The starting design is an 83-residue minibinder that lays its helix and neighbouring loops against a mostly helical face of holo-[acyl-carrier-protein] synthase from Mycoplasma genitalium. Every structure and every shift in affinity described here comes from computation, with nothing measured.

Target sequence: MVVGIGIDVVQLKRFLTLVETSDCFAKRLLTSNELNSYWKLNNNQRANFLAVHWTLKEAIYKATSHIKPLFTKLEIYKLNNQYRCEFIQNINLLLSVSYTNCHVSAICLAQQNG

Starting design: RKLFVPVEDDLSAEISRLAEDRYRLIVIQELPSGEIRRYAVEVDSSDGHGQNLFNEELLSDGAADPSDIRFAIGVAIETYKAQ

Modelled complex:
């Protein structure tokens, strides 16, 4: 049963300056595992990483707004070139991301499994 | 004490602290048309994610993108704490 849908779109440039000036934004957005991956990236890769994770977590939040999940508890990973997120409360999340050279967009469809 | 925070070229916020984990903000967004939109909001960040919004008031016509508002709030709170 579909219980929510969310979409978000951001400009990549929003994050280019952030990665050069402070780690605070990343720490409030990413889980510990995601931060470990983030620290291994160069600045351009970090900006893209933040843009993708922000946009995905916003889409998830909009799809699950009655729960108001914490972004630092939403662990996103890739399996078979698809974004996945394990979610609490028996909800399955279907995620998709699309890019241009300037924008990142993400969609989340939330389904309750029972 | 009010602080003005330039978040990005077309997005800024005025922020003041009401209590240890509670803030009042006016998020200010300039649209490509030149139109200025203002969103008054209070935030309770006691749970550590700054996403509990209340007493929201759109001070101009139009709809706000909640994602841009949450982005500005997060940047403004971190800037305020770093003072």
């Amino acid at each position: 049963m579909v219980v929510g849908i969310g979409i978000d779109v951001v400009q990549l440039k929003r994050f280019l300056t952030l990665v050069e000036t402070s780690d605070c934004f990343a720490k409030r957005l990413l889980t510990s595992n995601e931060l470990n991956s983030y620290w291994k990236l160069n600045n351009n890769q970090r900006a893209n990483f933040l843009a993708v994770h922000w946009t995905l977590k916003e889409a998830i939040y909009k799809a699950t707004s009655h729960i108001k999940p914490l972004f630092t508890k939403l662990e996103i990973y890739k399996l078979n070139n698809q974004y996945r997120c394990e979610f609490i409360q028996n909800i399955n999340l279907l995620l998709s991301v699309s890019y241009t050279n300037c924008h990142v967009s993400a969609i989340c469809l939330a389904q309750q499994n029972g | 004490r009010k602080l003005f925070v330039p978040v990005e070229d077309d997005l800024s916020a005025e922020i003041s602290r009401l209590a240890e984990d509670r803030y009042r903000l006016i998020v200010i967004q300039e649209l490509p048309s030149g139109e200025i939109r203002r969103y008054a909001v209070e935030v309770d960040s006691s749970d550590g994610h700054g996403q509990n919004l209340f007493n929201e008031e759109l001070l101009s016509d139009g709809a706000a993108d909640p994602s841009d508002i949450r982005f500005a709030i997060g940047v403004a709170i971190e800037t305020y704490k770093a003072q």

Along the binder's helix, Ser67 hydrogen-bonds to target Asp8 and Trp54, Arg70 pairs with target Glu58, and Phe71 lies among target Arg14, Leu18, Phe25 and Trp54. Binder Glu8 and Asp68 form salt bridges with target Arg14, as binder Glu78 does with target Arg28. From a binder loop, His49 rests on target Leu70, and Gln51 on the target's Tyr61 and its own Phe71. All mutations are in the binder.

Round 1 tries Phe71→Lys, and predicted affinity falls sharply. The ring sat against target Arg14, Leu18, Phe25 and Trp54, whereas the lysine variant cannot be placed reliably. A positive charge probably suits neither this greasy patch nor the arginine beside it. Phenylalanine stays.

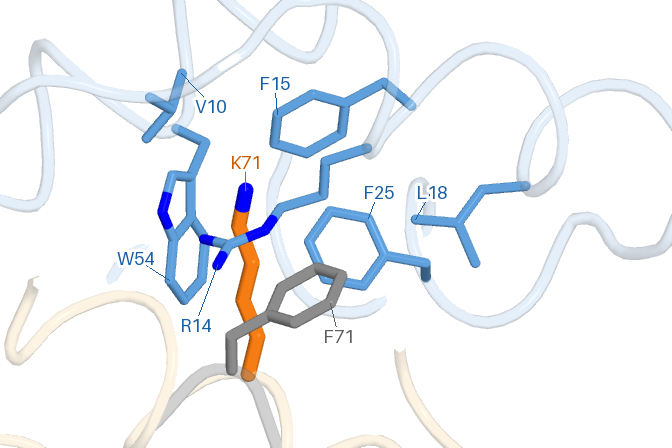
Phe71→Lys laid onto the earlier pose near target Arg14, Leu18, Phe25 and Trp54, with the old side chain gray, the new one orange and target residues blue. In every panel, a dashed line is a polar contact in that particular model; a bond that most other predictions lack is treated as absent in the text.

In round 2, Glu8→Ala ranks better and becomes the best design so far. This strand position trades its salt bridge with target Arg14 for packing against the same residue. Binder Asp10 now pairs with that arginine, binder Asp9 with target Lys13, and binder Arg70 gains contact with target Trp54. The small side chain may let the adjoining acidic loop settle closer.

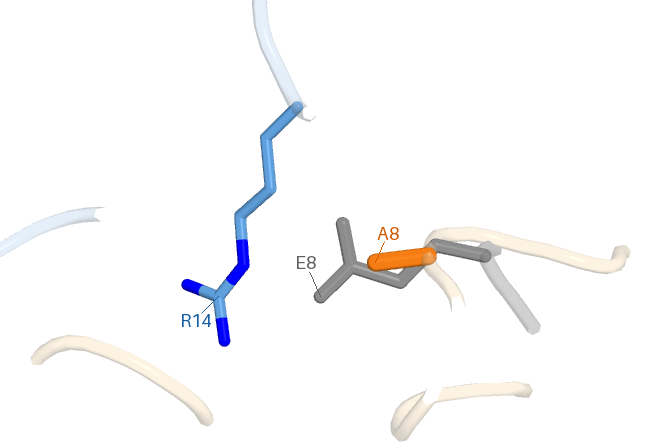
Glu8→Ala beside target Arg14.

Arg70→Leu, in round 3, is predicted to be strongly deleterious and is dropped. Arginine lay along target Trp54 and Tyr61 while bridging to target Glu58. With leucine no dependable binding mode emerges, suggesting that hydrocarbon alone cannot replace the charged head.

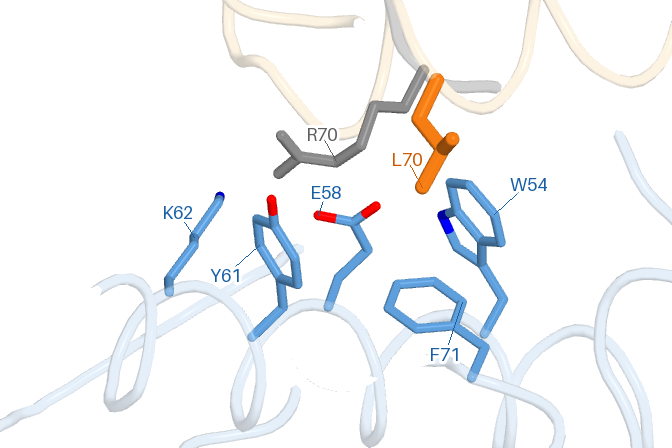
Arg70→Leu laid onto the earlier pose, near target Trp54, Glu58 and Tyr61.

Round 4 makes Asn52→Ala, which is predicted to be neutral. Neither side chain at this loop position keeps a contact with the target, and binder Arg70 loses its packing on target Trp54 at no evident cost. Asparagine is retained.

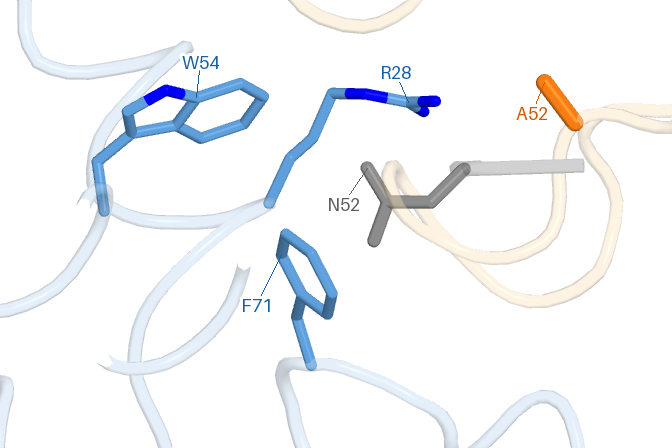
Asn52→Ala with target Arg28, Trp54 and Phe71.

With Leu11→Glu in round 5, the design ranks far worse. Leucine, on the binder's second strand, only grazes target Arg14, yet the variant has no trustworthy pose. So faint a contact does not explain the loss; perhaps the leucine supports the binder's own fold. It stays.

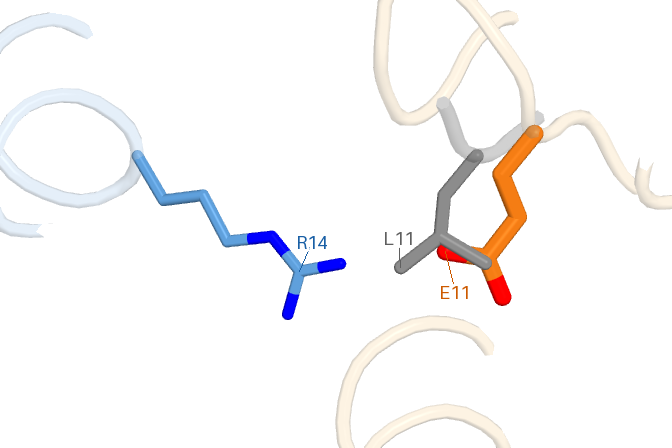
Leu11→Glu beside target Arg14.

Round 6 tests Pro6→Glu, and predicted affinity is lower. Neither residue engages the target steadily, but binder Asp65 loses its salt bridge to target Lys62, and binder Ser67 its hydrogen bond to target Trp54. Proline, which is kept, may act indirectly by constraining the first strand.

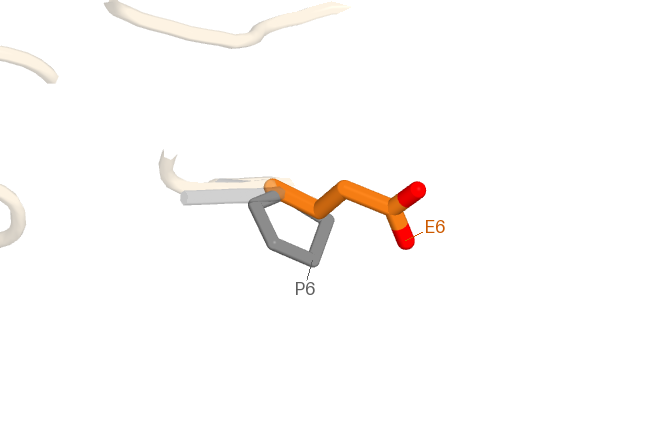
Pro6→Glu, with no target residue near enough to draw.

Val75→Met, in round 7, is expected to reduce affinity greatly and is set aside. Valine rests on target Phe25 from the binder's helix, while the methionine variant finds no convincing placement. Both are hydrophobic, so the longer chain may simply lack room.

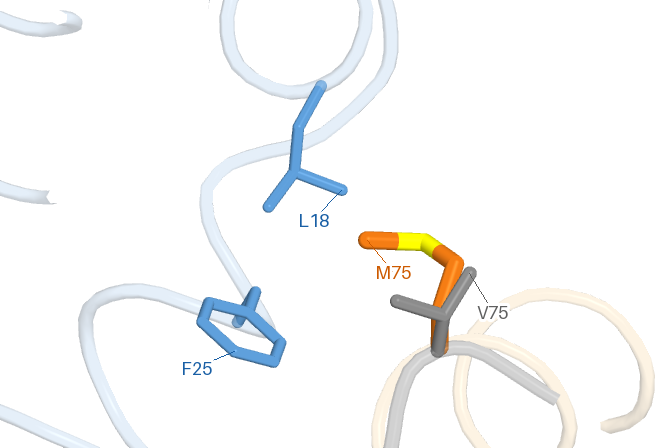
Val75→Met laid onto the earlier pose, near target Leu18 and Phe25.

Round 8 introduces Ser45→Asp, and predicted affinity rises. Serine had no lasting target contact, but aspartate forms a salt bridge from this loop to target Arg28, plausibly anchoring it. Binder His49 also gains packing and a hydrogen bond with target Thr72, although binder Asp65 lets go of target Lys62. The mutation is carried forward.

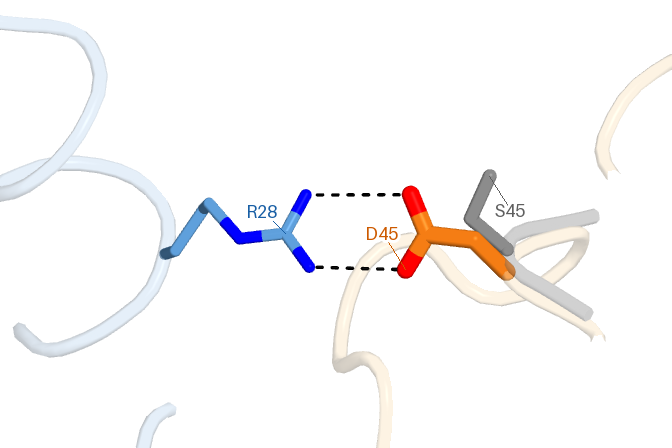
Ser45→Asp beside target Arg28.

In round 9, Asp45→Thr ranks worse, so aspartate remains. The salt bridge to target Arg28 disappears, a backbone hydrogen bond to that arginine shifts from binder Gly48 to His49, and binder Val75 leaves target Leu18. Binder Asp65 regains target Lys62, apparently without compensating. Serine and threonine both trail aspartate, which points to the charge.

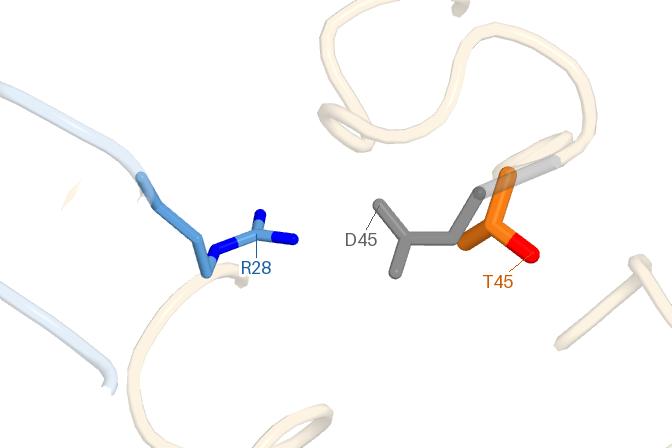
Asp45→Thr beside target Arg28.

Gln51→Val, in round 10, is predicted to be deleterious and is not kept. In the best design so far, glutamine hydrogen-bonds to the backbone of target Pro69 and leans on target Leu70. Valine merely brushes target Tyr61 and Leu70, presumably lacking both the reach and the amide this loop position uses.

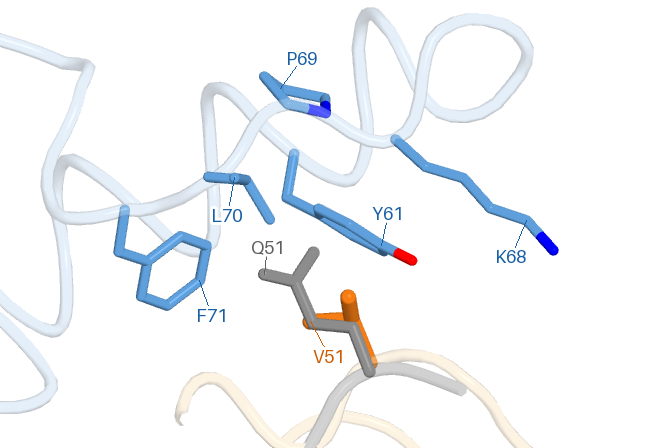
Gln51→Val among target Tyr61, Pro69, Leu70 and Phe71.

Round 11 tries Asp10→Gly, and predicted affinity is essentially unchanged. The loop gives up its salt bridge to target Arg14, and binder Val75 loses contact with target Leu18. The bridge seems dispensable, perhaps because binder Asp68 also pairs with that arginine. The design keeps aspartate.

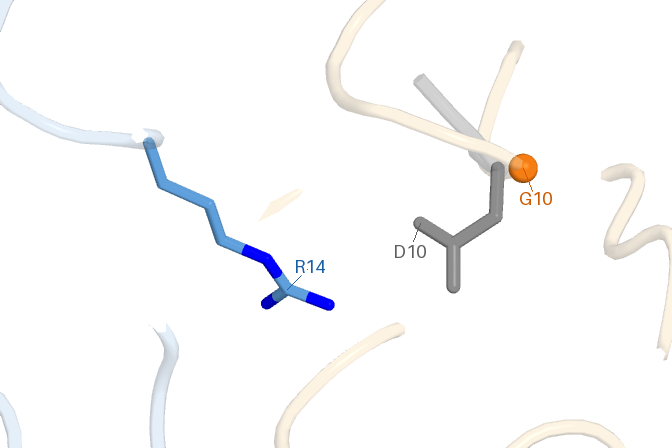
Asp10→Gly beside target Arg14.

Glu78→Asp, in round 12, is expected to enhance affinity and is adopted. Either acid at this helix position touches target Cys24 and Arg28 and forms a salt bridge with the arginine, so the contacts do not explain the gain. The shorter chain might lose less freedom on binding.

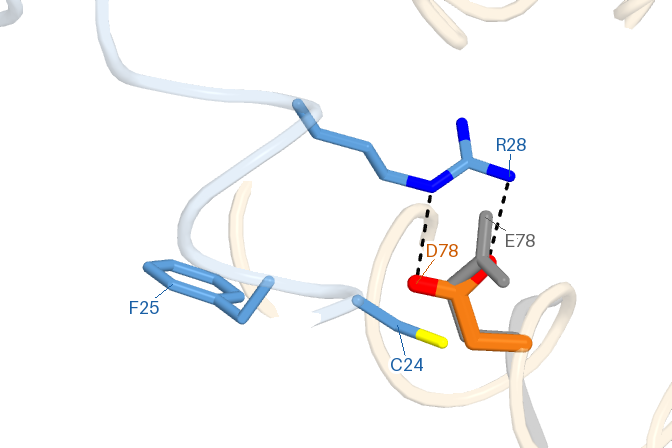
Glu78→Asp with target Cys24, Phe25 and Arg28.

For Ser67→Val in round 13, predicted affinity falls. Serine hydrogen-bonds to target Asp8 and sits against target Glu58, whereas valine holds no stable contact. Binder Asp65 is no longer close to the like charge of target Asp8, but losing the hydroxyl seems to outweigh that relief. Serine stays.

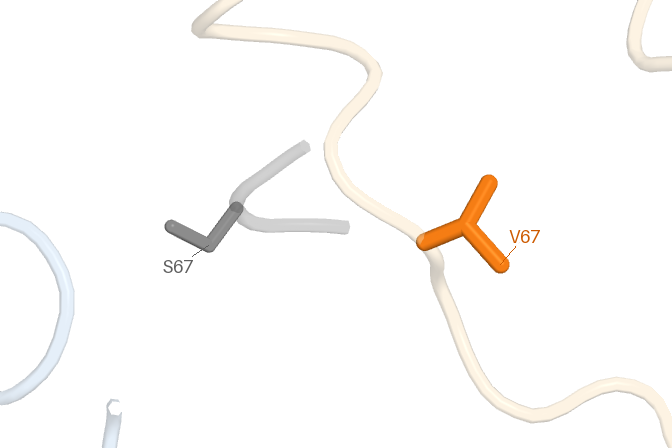
Ser67→Val with the old binder laid onto the new pose and no target residue near enough to draw.

Round 14 makes Arg70→Ile, which ranks far worse and is discarded. Arginine's salt bridge to target Glu58 and packing on target Tyr61 give way to a complex that cannot be modelled with confidence. Like leucine, isoleucine offers the glutamate no partner.

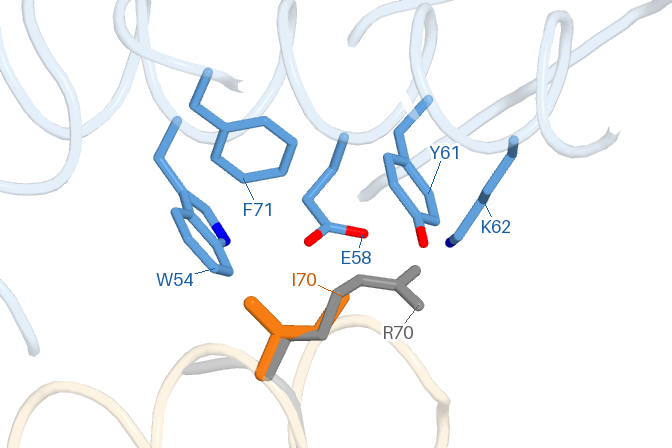
Arg70→Ile laid onto the earlier pose, near target Trp54, Glu58 and Tyr61.

With Arg70→Lys in round 15, predicted affinity is much lower. Lysine lies against target Trp54, Glu58, Tyr61 and Phe71 but makes no salt bridge with the glutamate. Positive charge alone thus appears insufficient, and the site probably needs the reach and flat guanidinium group of arginine, which is retained.

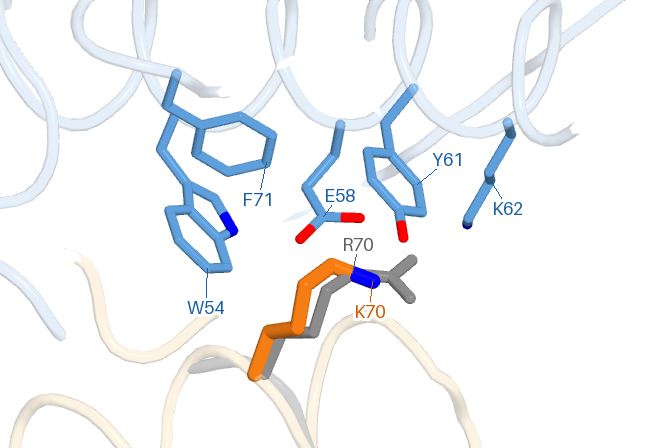
Arg70→Lys among target Trp54, Glu58, Tyr61 and Phe71.

Ser67→Asn, in round 16, is predicted to be strongly deleterious and is left behind. Asparagine hydrogen-bonds to target Lys62 in place of serine's contacts with target Asp8 and Glu58, and binder Asp65 again parts from target Asp8. Taken with valine, this suggests that the position needs to be small as well as polar.

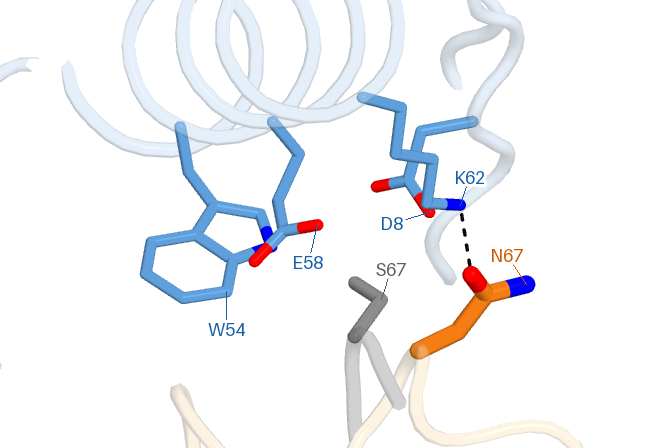
Ser67→Asn among target Asp8, Trp54, Glu58 and Lys62.

Round 17 tests Gly74→Phe, and predicted affinity is higher. Glycine scarcely reached target Arg28, while the ring nestles against target Phe25, Arg28, Trp54 and Phe71. It likely fills an empty aromatic hollow, and replacing glycine may also steady the binder's helix. This becomes the best design so far.

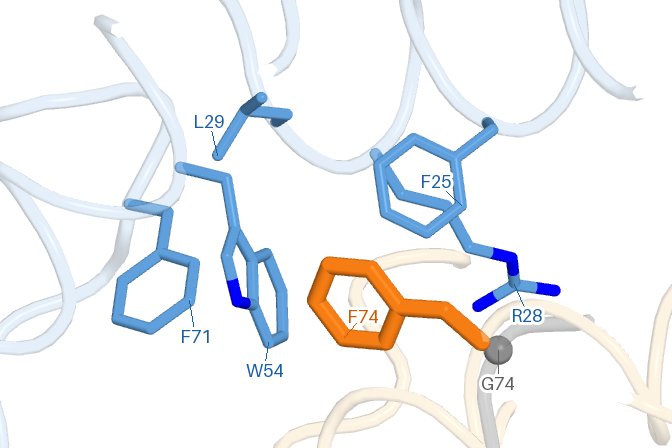
Gly74→Phe among target Phe25, Arg28, Leu29, Trp54 and Phe71.

In round 18, Ala8→Asp ranks far worse, and alanine is kept. Alanine tucks against target Arg14, but the aspartate variant has no reliable docked position despite the opposite charge nearby. Glutamate also trailed alanine, so an acid here may crowd the contact or repel binder Asp9 and Asp10.

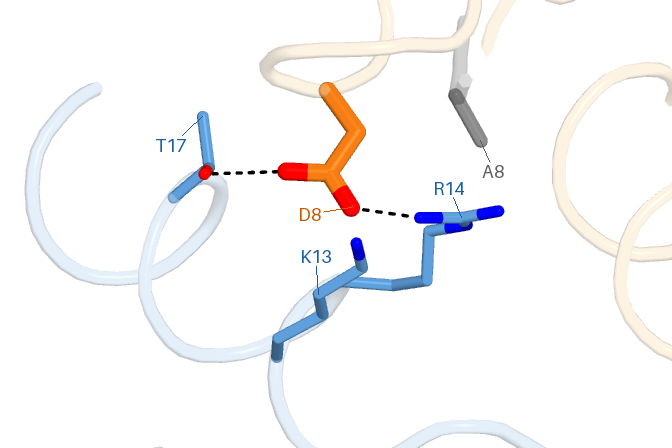
Ala8→Asp with target Lys13, Arg14 and Thr17.

Phe74→Tyr, in round 19, is expected to reduce affinity and is not adopted. Both rings meet target Phe25, Arg28, Trp54 and Phe71, so the contacts leave the difference unexplained. The added hydroxyl may be cramped, or buried without a partner.

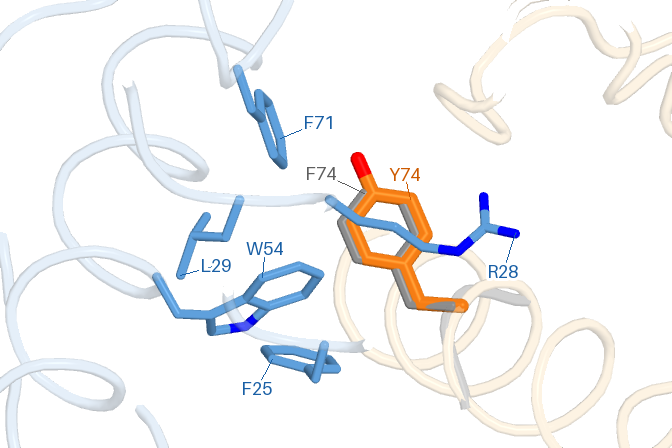
Phe74→Tyr among target Phe25, Arg28, Leu29, Trp54 and Phe71.

The best design overall is that of round 17, which carries Glu8→Ala/Ser45→Asp/Gly74→Phe/Glu78→Asp. It ranks far better than the start, and its interface is predicted with confidence.

Final design: RKLFVPVADDLSAEISRLAEDRYRLIVIQELPSGEIRRYAVEVDDSDGHGQNLFNEELLSDGAADPSDIRFAIFVAIDTYKAQ

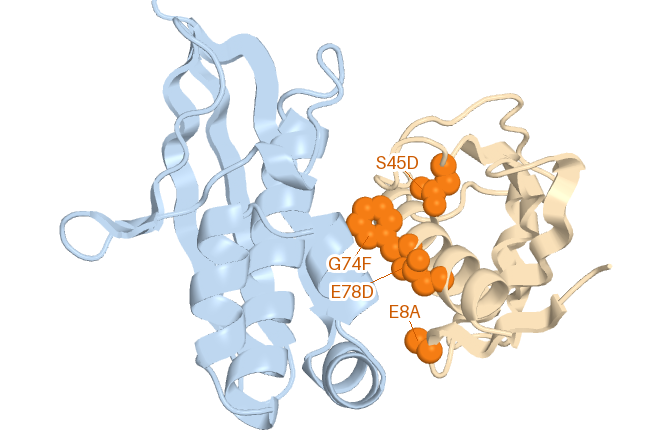
The whole final complex, with the target pale blue, the binder pale orange and side chains that differ from the start as orange spheres.

Against this target, the predictions favor a binder helix with a closely fitted hydrophobic face: phenylalanines at 71 and 74 over target Phe25 and Trp54, and a compact valine at 75. Beside these, they favor arginine at binder position 70 to pair with target Glu58, and serine at 67 to hydrogen-bond with target Asp8. Around the rim, the preferred binder residues are aspartates at 45 and 78 for target Arg28, glutamine at 51 for the backbone near target Pro69, and alanine at 8 against target Arg14. Binder positions 10 and 52 tolerate the smaller residues tried.

The predictions weigh most heavily against lysine at binder position 71, methionine at 75, asparagine at 67, aspartate at 8, glutamate at 11, and leucine, isoleucine or even lysine at 70. They also disfavor tyrosine at 74, valine at 51 or 67, threonine at 45 and glutamate at 6 or 8. Matching the target's charge or greasiness appears to help only where the side chain's size and shape also fit.